Side-chain substitutions in a minibinder against a Telluribacter Hpt domain-containing protein

The site on this Hpt domain-containing protein from Telluribacter is a largely helical surface where leucine, methionine and aromatic side chains lie beside charged and polar groups. A binder must cover the nonpolar patches with side chains of suitable shape while leaving the polar groups satisfied. All structures and binding outcomes described here are computed, and none comes from experiment.

Target sequence: MVPIQFPDALDNTILQELYADDVNYATLMFELFLSEIVPQVYELKQVAEQQNWPLFRQISHKIKPTFGMVGITQMEHWFDKLEAAQDLQSATEIIDVVHTKLAQVLPVIHSAHTHLKSLQDEN

Starting 80-residue minibinder: SNRTLAEIINALVEEPTVENLKAVARYAVENPDSALAIARFLPFLFFLYPELFDDLDVDEVQKLDKEQLIRRLREFIRSS

A model of the two together, with the target as the first chain:
Amino acid sequence: MVPIQFPDALDNTILQELYADDVNYATLMFELFLSEIVPQVYELKQVAEQQNWPLFRQISHKIKPTFGMVGITQMEHWFDKLEAAQDLQSATEIIDVVHTKLAQVLPVIHSAHTHLKSLQDEN
Amino acid sequence: SNRTLAEIINALVEEPTVENLKAVARYAVENPDSALAIARFLPFLFFLYPELFDDLDVDEVQKLDKEQLIRRLREFIRSS
Repeated sequence: MVPIQFPDALDNTILQELYADDVNYATLMFELFLSEIVPQVYELKQVAEQQNWPLFRQISHKIKPTFGMVGITQMEHWFDKLEAAQDLQSATEIIDVVHTKLAQVLPVIHSAHTHLKSLQDEN
Repeated sequence: SNRTLAEIINALVEEPTVENLKAVARYAVENPDSALAIARFLPFLFFLYPELFDDLDVDEVQKLDKEQLIRRLREFIRSS
């Protein structure tokens, strides 16, 4: 089996460790990340505006480890900062950085997902 | 059974039950070279289905080495 080729912008060391050549599993995980995790990242600003800090920290904590699923573990650093935020100003500043970074990498993640789906169709 | 990991995860997504989560754990026990990689997805599954994890602490399992993880997953599989 040929190893899955992921875009250079993603952490290929982690992705090869997680998925190896299991195209069906990789495709499912990328799909679930895009459908379930990405919306929650964008929801964090609304949660911060409601000043529900227990919920904000809970969501930030639970999302943080999922970024490795698509090879963007650098996002974990920013989620450490989100978990530590104690007021609206600091949370909003960090959220804006997170949203900018996610927006920059999302086209790469979508491209990888499309490639994975094309590999599924070949089998 | 000889289901693939993708098939097991799809079944869990379609029917989020402790039994189907145990099937993921069983796969990891039966495929120990993949166990640490599978454990990295447990927080994602916890995010989606927190009610299934009464007997499995995802933060704890992230800190375990392979042998400890396999032992903990066997305990989870046996739990009521």

Each trial is built on and compared with the current lead, initially the starting design.

Trial 1 makes Phe44Ile in binder helix 3, where the phenylalanine rests against target Leu32, Ile37, Thr66 and Met69. Predicted binding is about the same, and the mutation is not kept. Isoleucine loses Thr66 but holds the others, while binder Leu48 gains target Leu32, suggesting that the ring is dispensable.

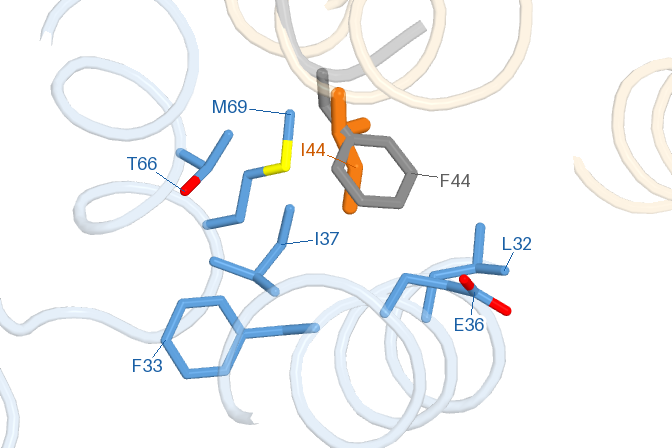
Phe44Ile beside target Leu32, Ile37, Thr66 and Met69, with the old side chain gray, the new one orange and target residues blue. Only one of the repeated predictions is pictured each time, with dashes for its possible hydrogen bonds; some don't hold up in repeat predictions, and the text doesn't count them.

Trial 2 introduces Ala6Phe in helix 1, at an alanine touching target Asn24 and Tyr25. The calculation disfavors it, so alanine stays. The ring adds target Leu28, but binder Ile9 loses target Met29, perhaps because a rigid group here disturbs the neighboring packing.

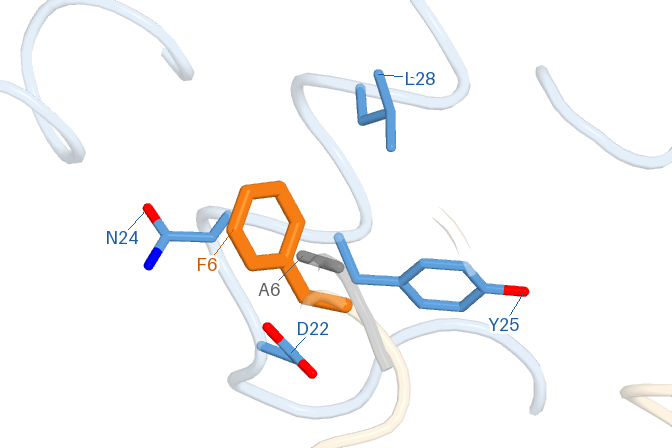
Ala6Phe with target Asn24, Tyr25 and Leu28.

In trial 3, Ile9Asn replaces a helix 1 side chain lying against target Tyr25, Leu28 and Met29. The variant is expected to be a far weaker binder and is dropped. Asparagine only grazes Leu28. Binder Ala6 and Phe47 lose target Asn24 and Ile63, respectively, although binder Asp59 gains target His61. A polar amide probably cannot replace isoleucine on this hydrophobic patch.

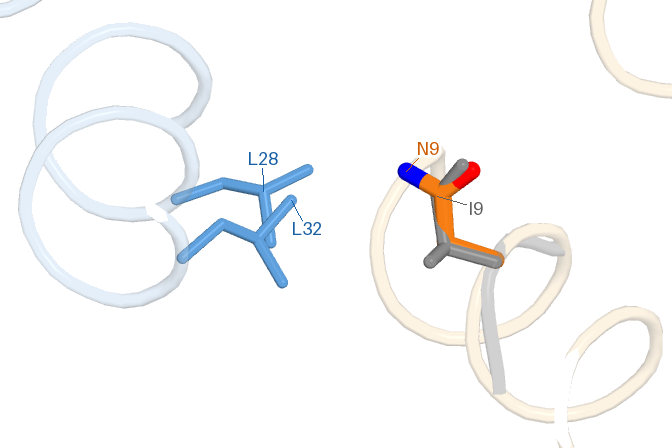
Ile9Asn with target Leu28 and Leu32, the old binder overlaid on the new pose.

Trial 4 tests Phe47Ala in helix 3, where the ring meets target Ile37, Gln40, Lys62 and Ile63. The mutation is predicted to strengthen binding and enters the current lead. Alanine packs against only Lys62 and Ile63, so the ring may have been crowding this partly polar spot.

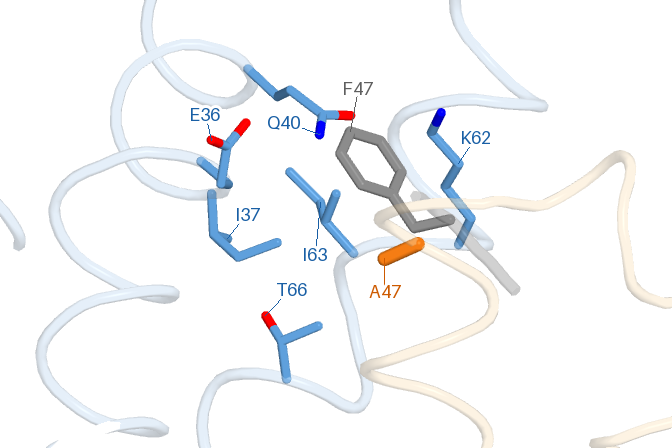
Phe47Ala among target Ile37, Gln40, Lys62 and Ile63.

Trial 5 combines Ser34Arg, at a loop position with no lasting target contact, and Phe46Tyr, at a helix 3 position against target Lys62. The pair is favored by the calculation, and both are carried forward. Arginine brushes target Leu18, Tyr19, Asp22 and Tyr25, and tyrosine stays on Lys62. A positive charge near Asp22 or a hydroxyl near the lysine could help, but their effects cannot be separated.

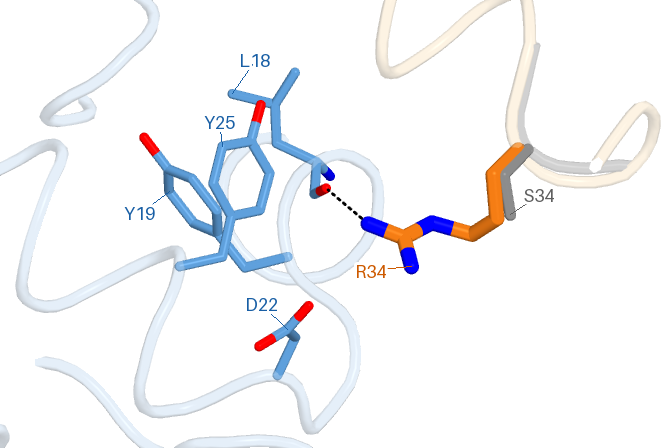
Ser34Arg near target Leu18, Tyr19, Asp22 and Tyr25.

Trial 6 pairs Ala37Asp with Phe41Trp in helix 3. The alanine lightly touches target Glu17 and Leu18, and the phenylalanine lies on target Met29 and Met69. By the model, this variant is less likely to bind, and it is set aside. Aspartate grazes Glu17, while tryptophan trades Met29 for Leu18. Binder Arg40 loses Leu18, and binder Ala47 loses a backbone hydrogen bond to target Lys62. Charge repulsion, indole bulk or both may be responsible.

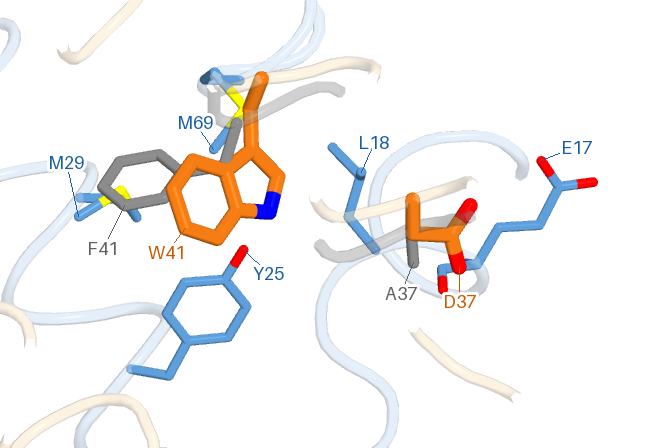
Phe41Trp and Ala37Asp with target Glu17, Leu18, Met29 and Met69.

Trial 7 makes Phe41Ala alone, removing the ring from target Met29 and Met69. The result is expected to be a much stronger binder and becomes the current lead. Alanine scarcely reaches target Tyr25, Met29 and Met69, but binder Phe44 gains Met29 and binder Arg34 gains a hydrogen bond to the backbone of target Glu17. Removing the ring plausibly lets the surrounding interface settle.

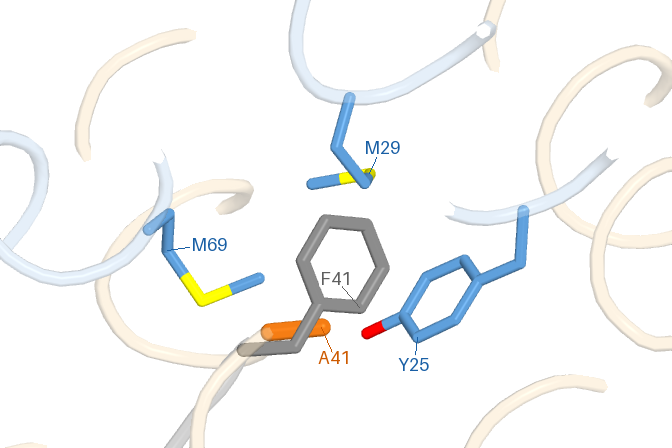
Phe41Ala facing target Tyr25, Met29 and Met69.

Trial 8 places Asp54Glu at a loop position without a persistent target contact. The calculation shows no clear preference, and aspartate remains. Glutamate also finds no partner, as seems reasonable for a charge-preserving change away from the interface.

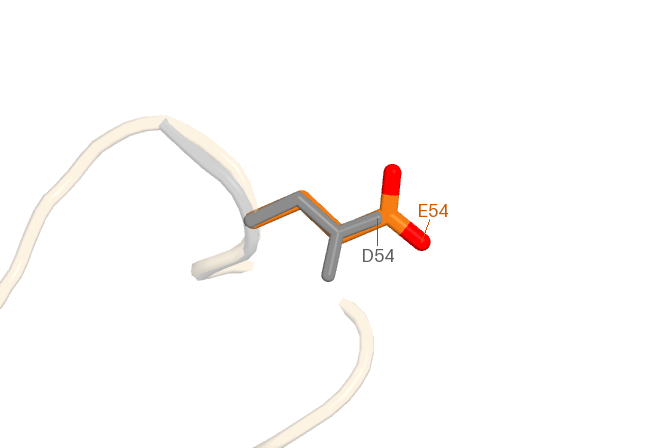
Asp54Glu, with no target residue close enough to draw.

In trial 9, Leu48Trp alters a helix 3 residue seated against target Leu32, Glu36 and Ile37. It is predicted to weaken binding greatly and is not kept. Tryptophan contacts target Met29, Leu32, Ile37 and Met69, and the binder shifts. Binder Phe44 leaves target Leu32 and Phe33 for Leu18, and binder Arg34 loses its bond to target Glu17. Binder Arg40 gains a salt bridge to Glu17 and contact with target Ile14. The indole apparently cannot fit without displacing the interface, a cost the new contacts do not repay.

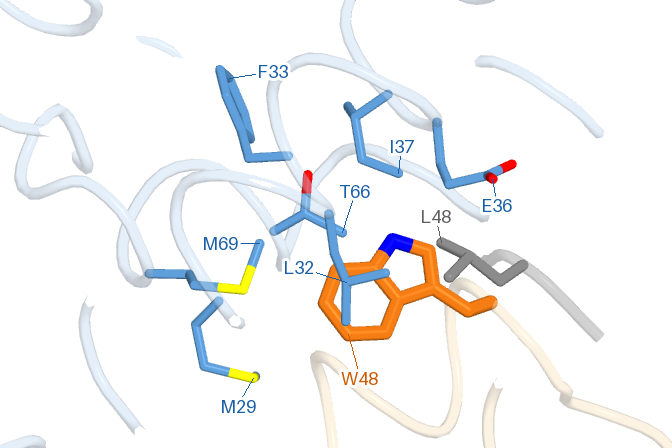
Leu48Trp among target Met29, Leu32, Glu36, Ile37 and Met69.

Trial 10 tests Phe44Ser, where the ring now spans target Met29, Leu32, Phe33, Ile37, Thr66 and Met69. The variant is about as likely to bind, by the model, and phenylalanine is retained. Serine only skims Met29, Ile37, Thr66 and Met69. Binder Ala41 now packs against Met69, and binder Ala47 loses target Ile63. The contacts do not explain why losing so much packing is tolerated.

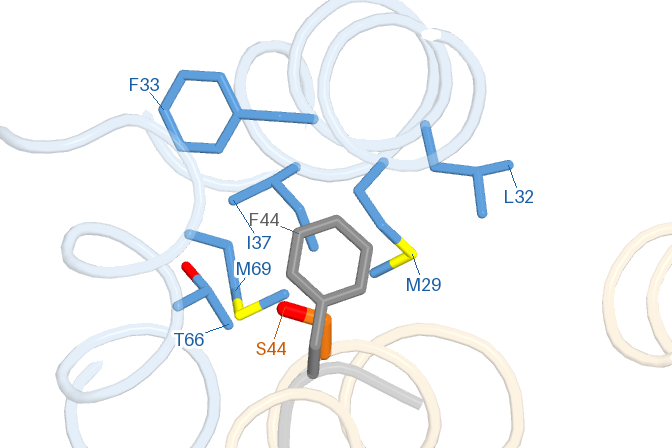
Phe44Ser with target Met29, Leu32, Phe33, Ile37, Thr66 and Met69.

Trial 11 introduces Ala6Met at the helix 1 alanine touching target Asn24. Predicted binding hardly changes, and the current lead stands. Methionine adds target Leu28, as phenylalanine did, but its flexibility may make it easier to accommodate.

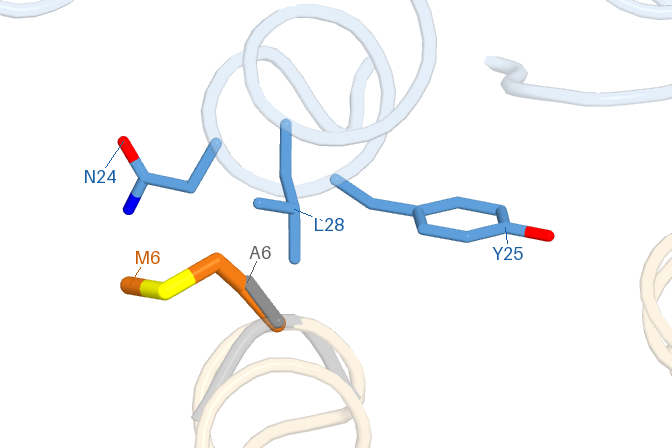
Ala6Met beside target Asn24, Tyr25 and Leu28.

Trial 12 makes Ala41Leu, where alanine has only glancing contact with target Tyr25, Met29 and Met69. The calculation rates the two about equally, so alanine stays. Leucine settles on Tyr25 and Met29, while binder Arg34 loses its bond to target Glu17. The position seems to have room for an aliphatic chain, though less for an aromatic ring.

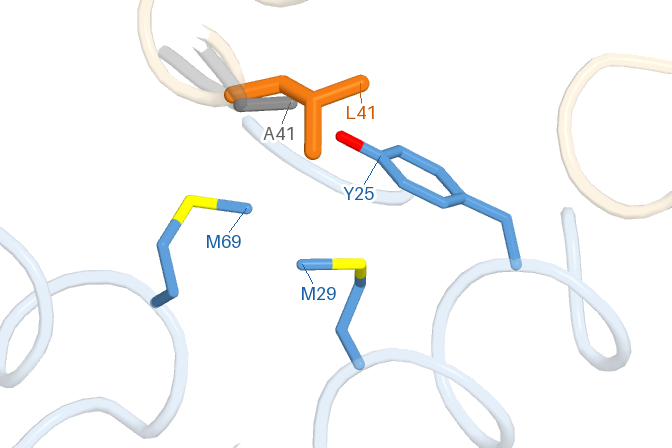
Ala41Leu facing target Tyr25, Met29 and Met69.

In trial 13, Pro50Trp changes a loop residue that just reaches target Lys62. Binding is expected to be similar, and the mutation is not adopted. Tryptophan likewise only brushes Lys62, so its extra surface probably goes unused.

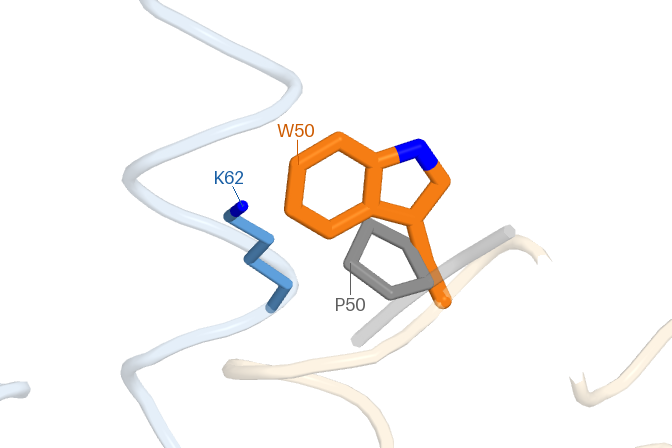
Pro50Trp near target Lys62.

Trial 14 combines Leu5Ile and Ala47Phe. The helix 1 leucine lies on target Tyr25, while the alanine touches target Lys62 and Ile63 and makes backbone hydrogen bonds to target Gln40 and Lys62. The calculation disfavors the pair, and neither is kept. Isoleucine preserves the Tyr25 contact. Phenylalanine meets target Ile37, Gln40, Lys62 and Ile63 without those hydrogen bonds, and binder Leu48 loses Ile37. Given trial 4, the ring is the likelier cause.

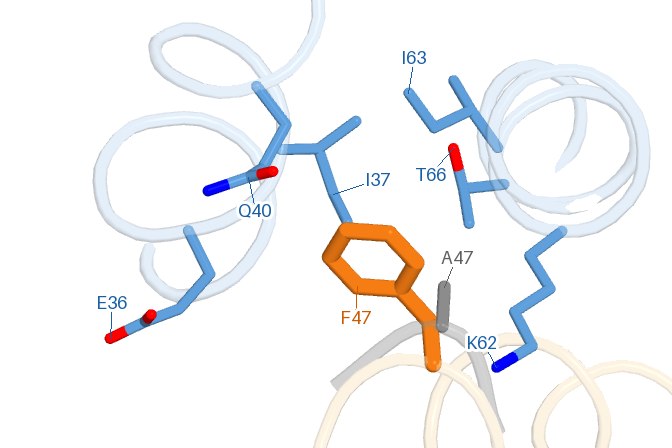
Ala47Phe among target Ile37, Gln40, Lys62 and Ile63.

Trial 15 makes Arg34Ser and Ala47Phe, replacing the arginine bonded to the backbone of target Glu17 and Leu18 and the alanine beside target Gln40, Lys62 and Ile63. Together they are predicted to weaken binding and are discarded. Serine has no stable partner, and phenylalanine repeats the contact changes of trial 14. Crowding at position 47 could suffice as an explanation, although a contribution from serine is not excluded.

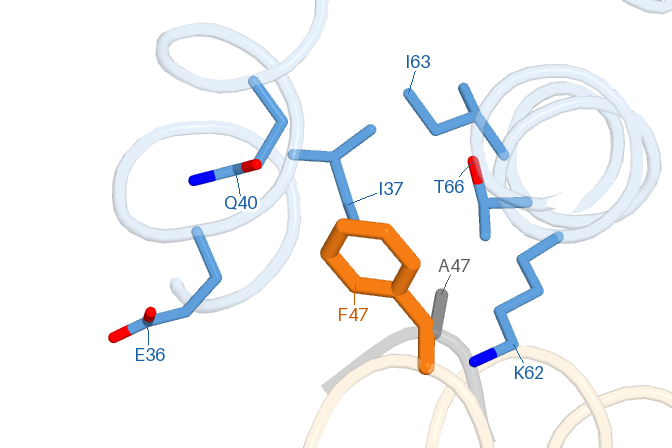
Ala47Phe with target Ile37, Gln40, Lys62 and Ile63.

Trial 16 joins Arg34Leu to Asp59Thr. The loop arginine hydrogen-bonds to the backbone of target Glu17 and Leu18, and the helix 4 aspartate to target His61. By the model, the variant is about equally likely to bind, leaving the current lead in place. Neither new residue maintains a target contact. These bonds may add little because water competes for them.

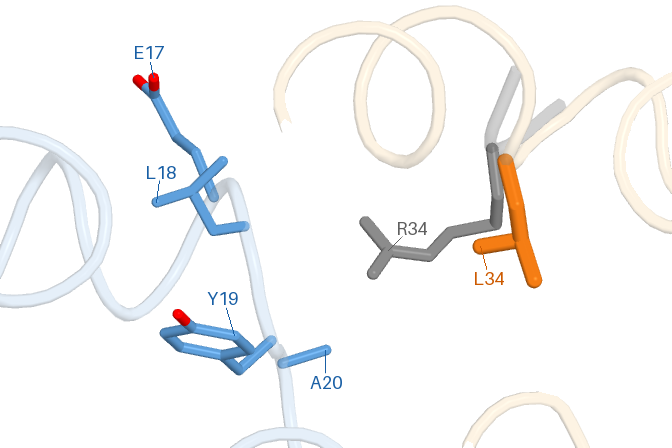
Arg34Leu near target Glu17, Leu18, Tyr19 and Ala20.

Trial 17 tests Ala47Trp at the alanine engaging target Gln40, Lys62 and Ile63. A weaker binder is expected, and alanine is retained. Tryptophan touches those residues along with target Ile37 and Ile59, but the backbone hydrogen bonds disappear. Binder Leu48 also loses Ile37, and binder Arg34 its bond to target Glu17. As with phenylalanine, bulk here appears to prevent a close approach.

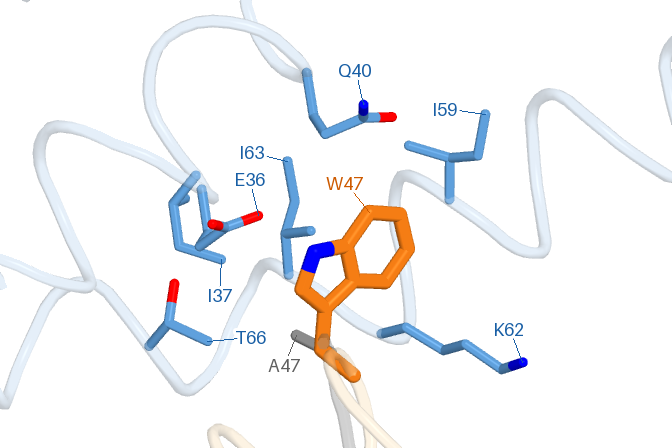
Ala47Trp among target Ile37, Gln40, Ile59, Lys62 and Ile63.

Trial 18 makes Arg72Asp in helix 5, at a residue with no sustained target contact. Predicted binding is essentially unchanged, and arginine stays. Aspartate makes no lasting contact either, so the charge reversal is probably too remote to matter.

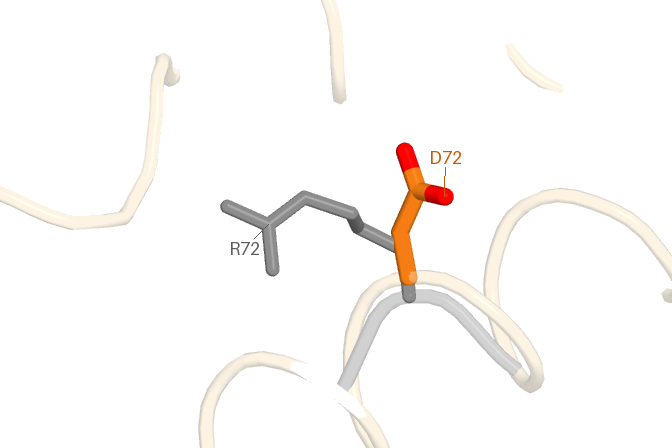
Arg72Asp, with no target residue near enough to show.

The best design of the series is that of trial 7, carrying Ser34Arg, Phe41Ala, Phe46Tyr and Phe47Ala. It is far more likely to bind than the starting design, by the model, and its interface is predicted with confidence.

Final sequence: SNRTLAEIINALVEEPTVENLKAVARYAVENPDRALAIARALPFLYALYPELFDDLDVDEVQKLDKEQLIRRLREFIRSS

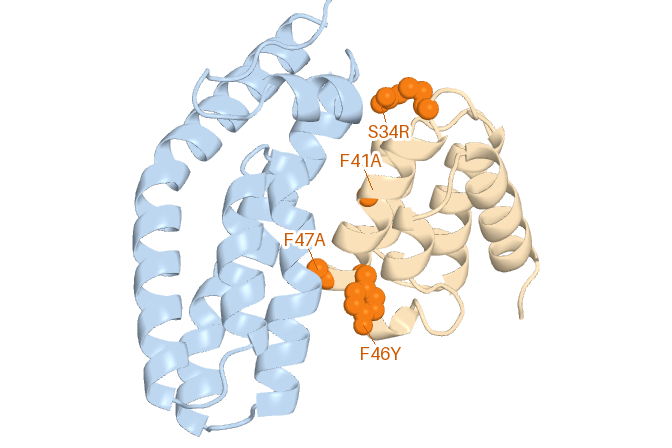
The final complex, with the target pale blue, the binder pale orange and side chains that differ from the start as orange spheres.

Against this target, the predictions favor an interface carried by binder helices 1 and 3, with medium-sized aliphatic side chains at its sensitive points: Ile9 on target Tyr25 and Leu28, and Leu48 on target Leu32, Glu36 and Ile37. They favor alanine at binder position 47, where backbone hydrogen bonds can form to target Gln40 and Lys62, and alanine or leucine at position 41, facing target Tyr25 and Met29. Binder Phe44 covers a broad nonpolar patch, yet isoleucine and serine are tolerated there. Binder Arg34 and Tyr46 are favored as a pair, although the arginine's hydrogen bonds appear dispensable, and the mutations tried at positions 50, 54 and 72 make little predicted difference. The calculations argue against a polar residue such as asparagine at position 9, tryptophan at 48, and aromatic rings at 6, 41 and 47, even where those rings touch more of the target.